# Nanobody edits against a DUF6922 domain-containing protein

A surface that mixes acidic, basic and aromatic side chains poses a difficult chemical problem: a binder must cover the nonpolar patches without stranding the neighbouring charges away from water. The site studied here, formed by helices and loops of a DUF6922 domain-containing protein from Sphingobacteriaceae, was such a surface. All structures and binding effects below were computed, and none was measured.

Target sequence: MIHKVSRPDLPKVLFWDFDFDRLDWHRSYRTIIERVLDKGSPSEWEEMIRFYGRENVIEALKKNITYLSDMTMEAVCKYFQLSKEMLKCYTKKQSGQGHWH

Starting nanobody (VHH): QVQLQESGGGLVQPGGSLRLSCAASGRIPSDNSSSWFRQAPGKEREFVAVAYSGTRIKFYADSVQGRFTVSRDDAKNTVYLQMNSLKPEDTAVYYCAIRDLNGLYYGPDYWGQGTQVTVSA

This is the structural model for those sequences.
Amino acid sequence: MIHKVSRPDLPKVLFWDFDFDRLDWHRSYRTIIERVLDKGSPSEWEEMIRFYGRENVIEALKKNITYLSDMTMEAVCKYFQLSKEMLKCYTKKQSGQGHWH
Amino acid sequence: QVQLQESGGGLVQPGGSLRLSCAASGRIPSDNSSSWFRQAPGKEREFVAVAYSGTRIKFYADSVQGRFTVSRDDAKNTVYLQMNSLKPEDTAVYYCAIRDLNGLYYGPDYWGQGTQVTVSA
């Protein structure tokens, strides 16, 4: 059906818990971006941003990515020059705040 | 069931513009992507552009980046492809597709029947 769709140059090991060869890299953009931000190397961040586009990644952070660890959230804010209040994951954490272990 | 109908194809000179439309009806998934694909004779069907419900996020194939713009009118359940600076290599049948975003993997989409775009002198 769909035969010619480019994909990011990201390693299979980063996605060990998925059926890597069947991932729809456009449909899964939320999951892929979240995974790379959480577990990816600096070069893997760069490749993800090249593939999706910086503005699309920022939009996903603002509207679609609902969870990042505190450490990843800080790194994201530094890298993209955003405040925490701009991130969906931050505002969701504040509004649904519970106790974490 | 989703029904899709493309329109707006035609013959155009190199450098010209066309605007394709894809009208959707039926049970359209609330969280969906709307995509354009194209297939030239003897070639594989290839991705062109995608837009998403509920966000401004859009992706484009490298070959059309900067020349084509995908957009959605959710009130009309219609997706558009504005094609500018057309080249002979853009000649193809253009298909729209809608996909439910509740999965991570390739699977069946709803497809239109296609509209022909021909770019020639």

Residues were numbered sequentially along each chain, not by an antibody scheme. Every edit was to the binder. Each design was built on and compared with the reference, the best design up to that point, which was initially the starting nanobody.

## Design 1: I57V and L104F

Ile57 in CDR2 lay against target Tyr29, Asn56, Glu59 and Ala60. Leu104 in CDR3 touched target Phe18, Ser28 and Thr31, with backbone hydrogen bonds to Asp24 and Ser28. Predicted binding was weaker, and both edits were dropped. The complex could not be modelled reliably, leaving the cause unclear.

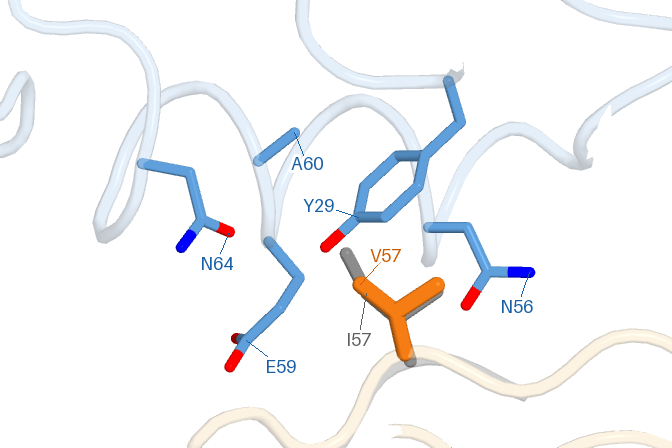
I57V beside target Tyr29, Asn56, Glu59 and Ala60, with the old side chain gray, the new one orange and target residues blue. Dashes in these pictures mark polar contacts in a single prediction; only those that persist from model to model count as bonds in the text.

## Design 2: R56A and Y106P

Arg56 in CDR2 formed a salt bridge with target Glu59. Tyr106 in CDR3 lay along target Arg22, Leu23 and Asp24, pairing its backbone with that of Arg22. Predicted affinity was much lower, so the reference stood. No dependable pose emerged. Alanine removes a charge and proline a backbone hydrogen-bond donor, but their effects could not be separated.

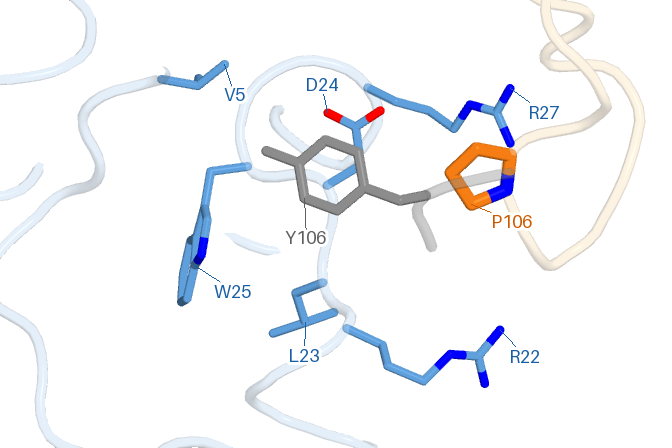
Y106P laid onto the reference pose, near target Arg22, Leu23 and Asp24.

## Design 3: Y52N and Y105F

Binder Tyr52 in CDR2 hydrogen-bonded to the backbone of target His26 and rested on Tyr29. Tyr105 in CDR3 covered target Asp19, Arg22 and Leu23, bonding to the Asp19 backbone and, through its own backbone, to Arg27. Predicted binding was greatly reduced, and neither edit was kept. The binder's placement was uncertain, though the loss of ring and hydroxyl at position 52 may have contributed.

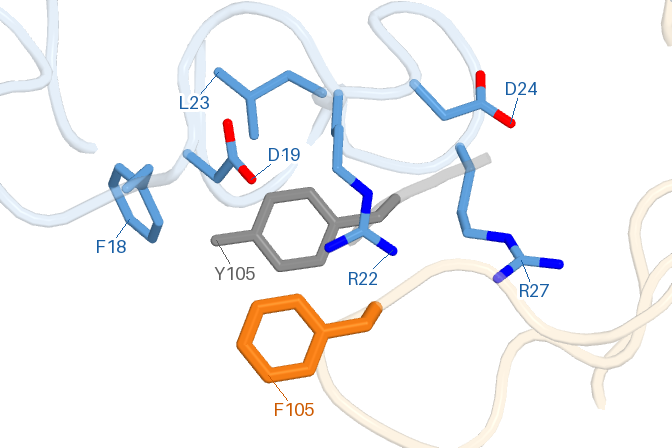
Y105F laid onto the reference pose, near target Asp19, Arg22 and Leu23.

## Design 4: R99F, G103R and L104F

In CDR3, Arg99 formed a salt bridge with target Asp24 but also lay against the like-charged Arg27, which Gly103 grazed. Leu104 touched target Phe18, Ser28 and Thr31. Predicted binding was essentially unchanged, and the reference stayed. Phe99 rested on Arg27 without the bridge, while Phe104 kept the Phe18 contact and the backbone bonds. Arg103 brought a new positive charge near Arg27, perhaps trading one repulsion for another.

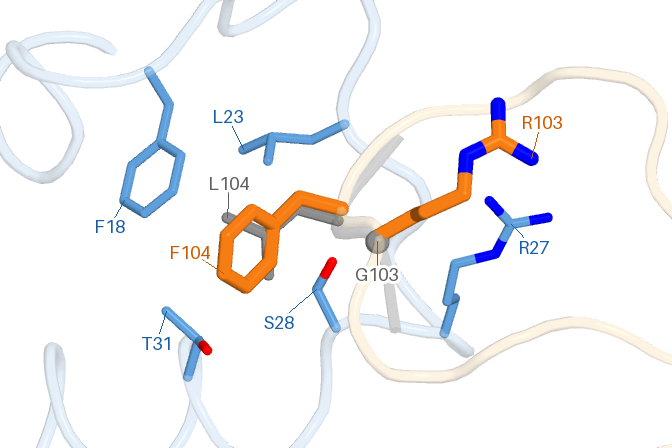
L104F and G103R with target Phe18, Arg27, Ser28 and Thr31.

## Design 5: R56K, I57V and Y105G

Arg56 paired with target Glu59, Ile57 sat on the patch around target Tyr29, and Tyr105 covered target Asp19, Arg22 and Leu23. The design had far lower predicted affinity and was discarded. All three side chains became smaller, but without a trustworthy structure the loss could not be traced.

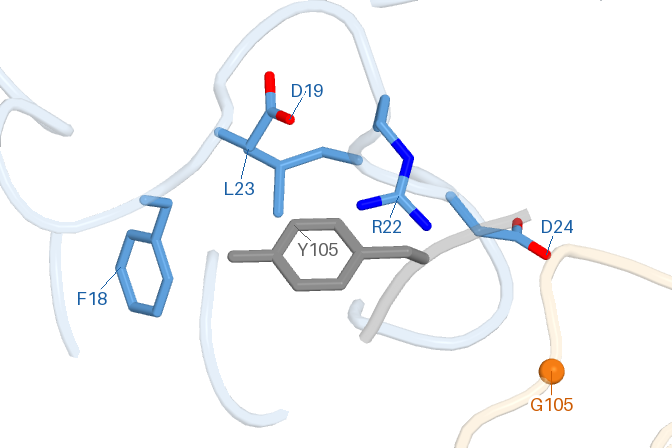
Y105G laid onto the reference pose, near target Asp19, Arg22 and Leu23.

## Design 6: I57V and R99F

Ile57 touched target Tyr29, Asn56, Glu59 and Ala60, while Arg99 lay by target Asp24 and Arg27. Predicted binding was stronger, and this design became the reference. Val57 kept its partners except Ala60, Phe99 lay on Arg27, and Arg56 gained a backbone hydrogen bond to target Glu59. Relief of repulsion from Arg27 may have outweighed the lost Asp24 bridge and lost backbone bonds at binder positions 47, 104 and 106, although neither edit was isolated.

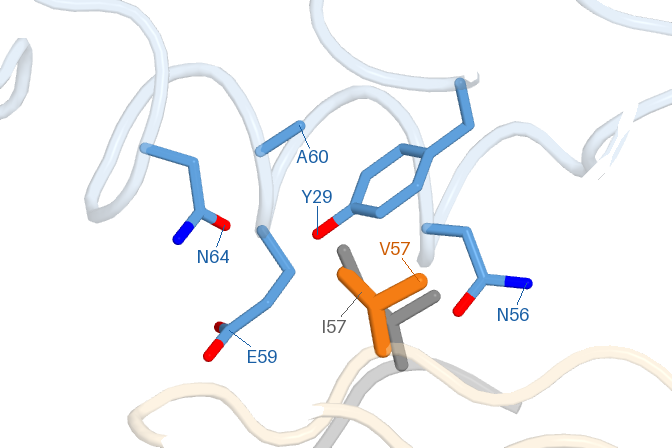
I57V with target Tyr29, Asn56, Glu59 and Ala60.

## Design 7: R56K and L104F

Arg56 held target Glu59 through a salt bridge, packing and a backbone hydrogen bond. Leu104 had no persistent partner in this reference. Predicted affinity stayed about the same, and the edits were not adopted. Lys56 kept the packing and backbone bond but not the bridge, suggesting that the ion pair was dispensable here. Phe104 also found no lasting contact.

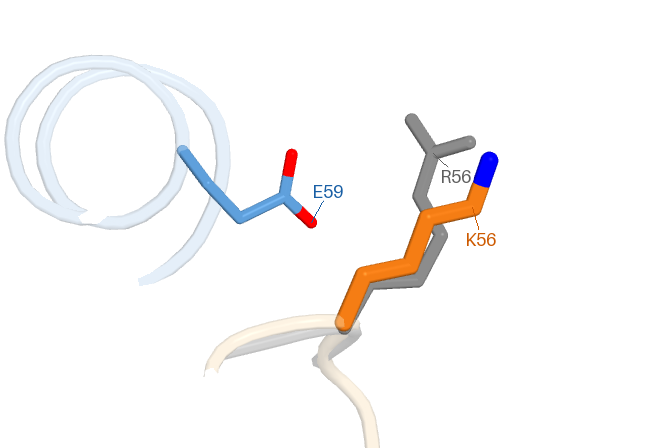
R56K beside target Glu59.

## Design 8: D31P and V57S

Asp31 in CDR1 formed a salt bridge with target Arg30, and Val57 lay on target Tyr29, Asn56 and Glu59. Predicted binding was much weaker, so both residues were retained. The model gave no reliable arrangement. Removing the charge or putting a small polar side chain on the Tyr29 patch could each have been costly.

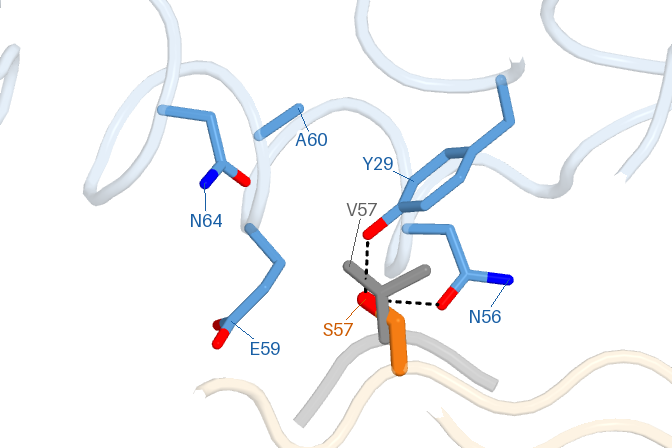
V57S with target Tyr29, Asn56 and Glu59.

## Design 9: L104F and Y106P

Leu104 lacked a lasting contact, and Tyr106 touched target Arg22. Predicted binding was improved, making this the new reference. Phe104 settled against target Phe18, Ser28 and Thr31, with backbone bonds to Asp24 and Ser28, while Pro106 only brushed the surface. Binder Asp100 gained a backbone bond to target Arg27, which Phe99 left, and framework contacts formed with target Met1 and Lys4. Because L104F had made no such contacts in design 7, proline may have helped shape the loop, though that depended on context, given design 2.

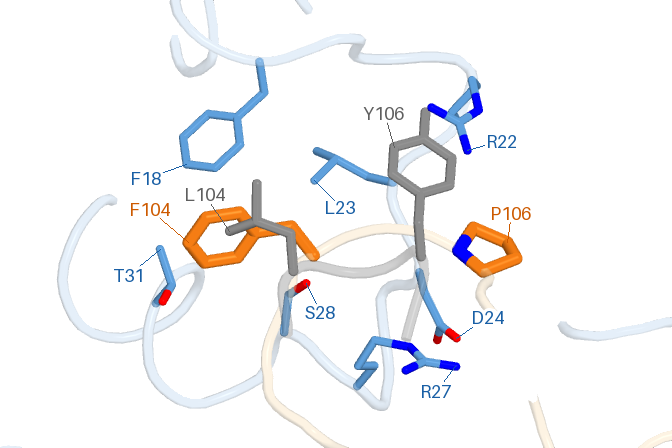
L104F and Y106P near target Phe18, Arg22, Asp24 and Ser28, with the old binder laid onto the new pose.

## Design 10: R56N, L101D and F104V

Arg56 paired with target Glu59, Leu101 in CDR3 rested on target Arg27, and Phe104 touched target Phe18, Ser28 and Thr31. Predicted affinity was lower, and the reference stood. Asp101 formed salt bridges with target Arg27 and Arg30, but binder Asp31 lost its bridge to Arg30, and position 56 its bridge to Glu59. Val104 kept its packing but not the Ser28 bond, and framework bonds to target Lys4 disappeared. The new ion pairs may not have repaid these losses.

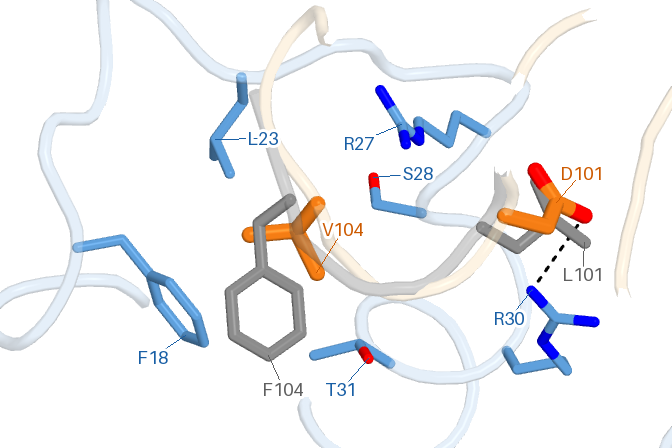
F104V and L101D with target Phe18, Arg27, Ser28 and Arg30.

## Design 11: N102Y and G103R

Asn102 in CDR3 had no persistent partner, and Gly103 skimmed target Arg27 and Ser28. Predicted binding was sharply reduced, and the pair was dropped. Tyr102 found no partner either, Arg103 approached the like-charged Arg27, and binder Asp100 lost its bond to that residue. Repulsion in this loop arrangement may have contributed.

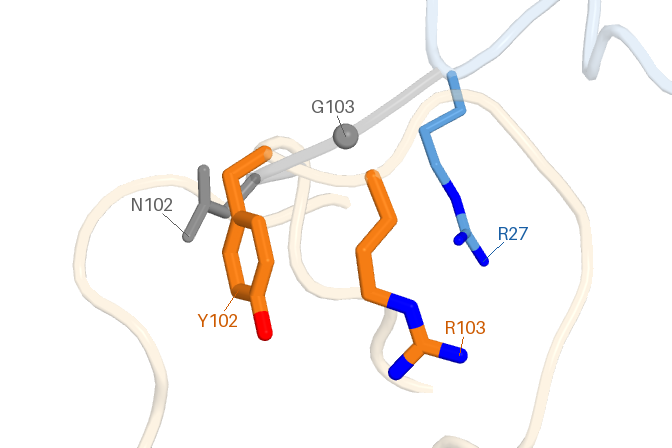
G103R and N102Y near target Arg27.

## Design 12: R56K and G103R

Arg56 bridged to target Glu59, and Gly103 lay at the edge of target Arg27 and Ser28. Far weaker binding was predicted, so the reference stayed. Lys56 lost the bridge, Arg103 made no lasting contact, and Phe104 lost its backbone bonds to target Asp24 and Ser28. Since R56K had been tolerated in design 7, a disturbed CDR3 seemed the likelier cause.

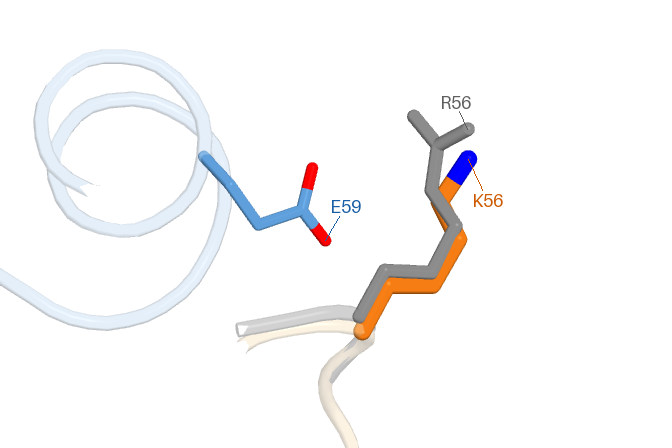
R56K next to target Glu59.

## Design 13: N102Y and Y105G

Asn102 made no steady contact, whereas Tyr105 covered target Asp19, Arg22 and Leu23 and bonded to Asp19 and Arg27. Predicted affinity was much lower, and neither edit was carried forward. The pose was too uncertain to explain the result.

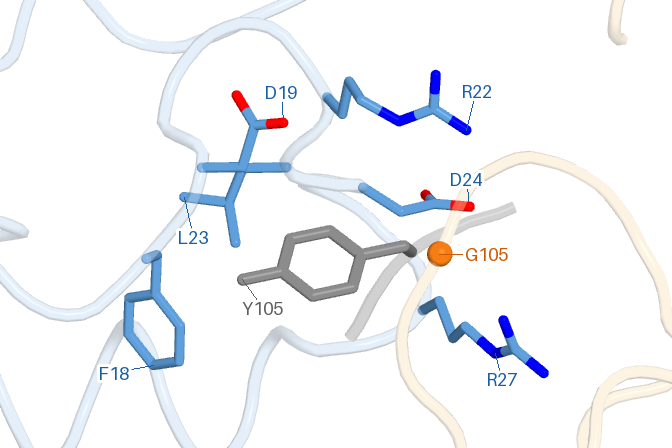
Y105G with target Asp19, Arg22, Leu23 and Arg27.

## Design 14: R56K and Y105G

Arg56 engaged target Glu59, and Tyr105 lay across target Asp19, Arg22 and Leu23. Predicted binding was weaker, and the reference was retained. Gly105 kept only the backbone bond to target Arg27, while Phe104 picked up Asp19 and Arg22. Lys56 lost both its bridge and its backbone bond to Glu59, and framework contacts with the target's N-terminus fell away. These losses may have outweighed the repacking.

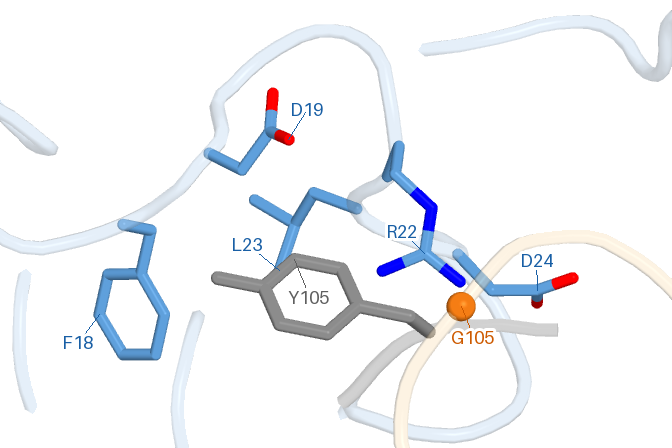
Y105G near target Phe18, Asp19, Arg22 and Leu23.

## Design 15: V50I and R56P

Val50 in CDR2 grazed target His26, and Arg56 held target Glu59 by side chain and backbone. Predicted binding was greatly reduced, and both edits were discarded. No credible complex emerged. Proline, which lacks both a charge and a backbone NH, plausibly suited Glu59 poorly, but V50I could not be excluded.

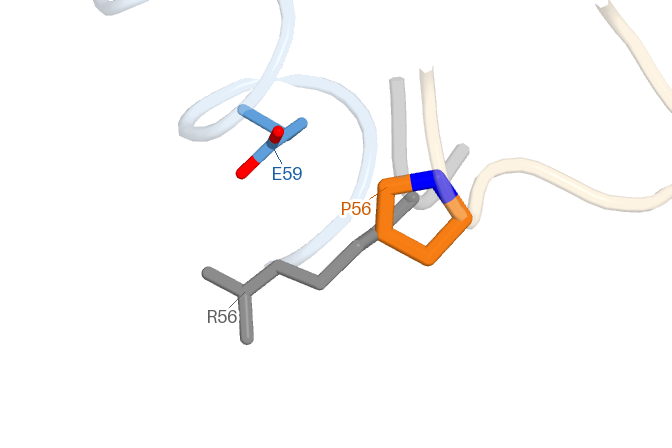
R56P beside target Glu59.

## Design 16: S33G, G103R and Y105G

Ser33 in CDR1 had no lasting contact, Gly103 skimmed target Arg27 and Ser28, and Tyr105 covered target Asp19, Arg22 and Leu23. Predicted binding was much stronger, and all three edits entered the reference. Gly33 had no steady partner, Arg103 only brushed Arg27, and Gly105 kept the backbone bond to Arg27. Phe104 lay on target Phe18 and the patch vacated by Tyr105, Phe99 gained packing on target Asp24 and Arg27, and Val57 reached target Ala60.

The new glycines may have let the loops settle differently, but the contacts did not fully explain the gain. G103R and Y105G had each appeared in designs with weaker predicted binding, and S33G was never tried alone, so the credit belonged to the combination.

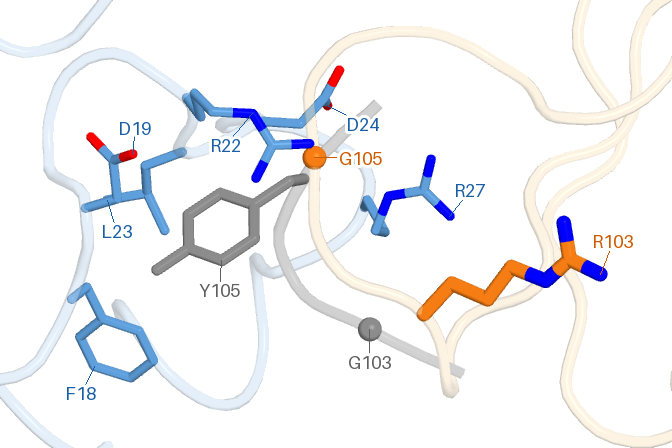
Y105G and G103R with target Phe18, Asp19, Arg22, Leu23 and Arg27.

## Design 17: R56W and D109P

Arg56 formed a salt bridge with target Glu59, and Asp109 in CDR3 formed one with target Arg27. Predicted affinity was far lower, so the reference stood. Trp56 touched target Glu55, Asn56 and Glu59 and hydrogen-bonded to Glu59, while Pro109 scarcely reached Arg27. The pose shifted, separating binder Thr55 from target Asn64 and Val57 from Ala60. The added aromatic surface apparently did not offset the lost ion pairs and the displacement.

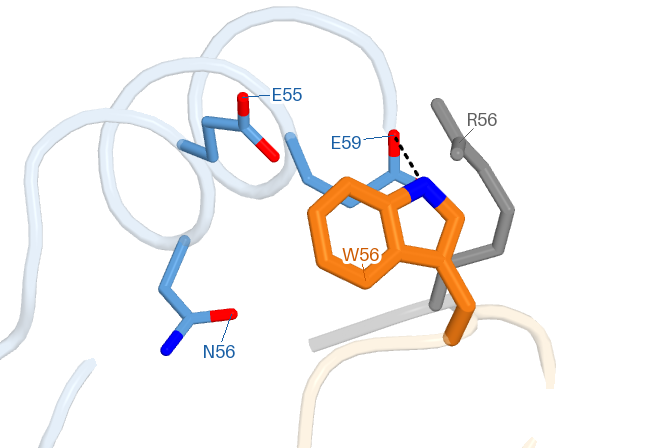
R56W with target Glu55, Asn56 and Glu59.

## Design 18: Y52T, L101P and D109H

Binder Tyr52 bonded to the backbone of target His26 and lay on Tyr29. Leu101 rested on target Arg27 and Arg30, and Asp109 paired with Arg27. Predicted binding was much weaker, and the edits were dropped. The structure was unreliable. Each edit removed a side chain with an established partner, so any could have contributed.

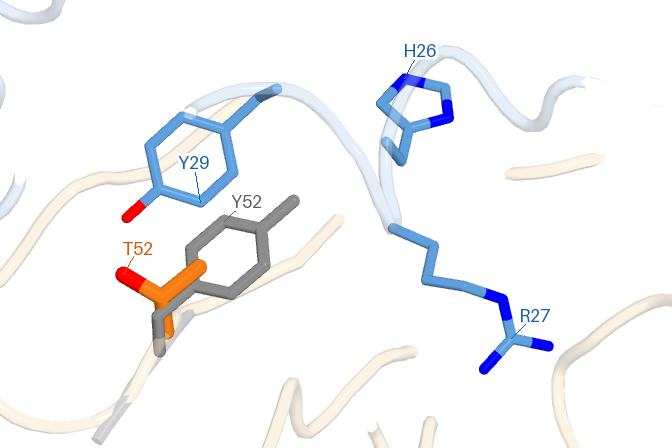
Y52T laid onto the reference pose, near target His26, Arg27 and Tyr29.

## What the predictions favored

Design 16 was the best overall, carrying S33G, I57V, R99F, G103R, L104F, Y105G and Y106P. Its interface was modelled with confidence, and its predicted binding was far stronger than that of the starting nanobody.

Final sequence: QVQLQESGGGLVQPGGSLRLSCAASGRIPSDNGSSWFRQAPGKEREFVAVAYSGTRVKFYADSVQGRFTVSRDDAKNTVYLQMNSLKPEDTAVYYCAIFDLNRFGPGPDYWGQGTQVTVSA

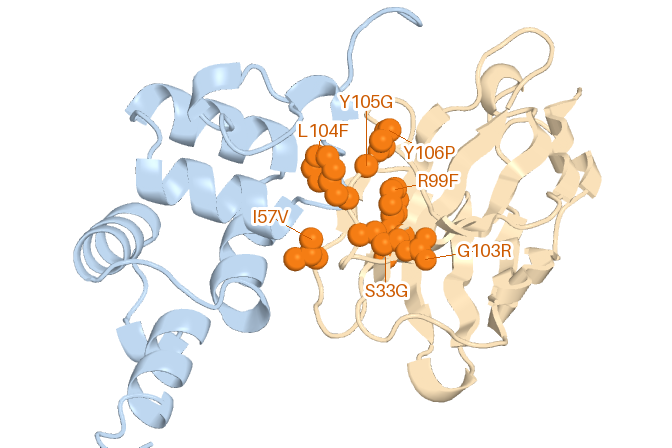
The final complex, with the target pale blue, the binder pale orange and side chains that differ from the start as orange spheres.

In CDR2, the predictions favored aromatic binder residues Tyr52 and Phe59 against target His26 and Tyr29, with a compact hydrophobic residue at position 57. Binder Thr55 and Arg56 supplied polar partners for target Glu59, and the Lys58 backbone bonded to target Asn56.

Target Arg27 was the hub for CDR3. The favored arrangement surrounded it with nonpolar Phe99 and Leu101, acidic Asp109, and backbone hydrogen bonds from binder positions 100, 105 and 107. Binder Asp31 paired with target Arg30. Phe104, followed by glycine and proline, covered target Phe18, Asp19, Arg22 and Leu23.

The predictions disfavored designs with small polar residues at binder positions 52 or 57, proline at 31, 56 or 101, tyrosine at 102, or no acid at 109. No design that replaced Arg56 improved on its reference. Because edits always came in groups, these warnings applied to combinations, and Arg103 and Gly105 were favored only when introduced together with Gly33.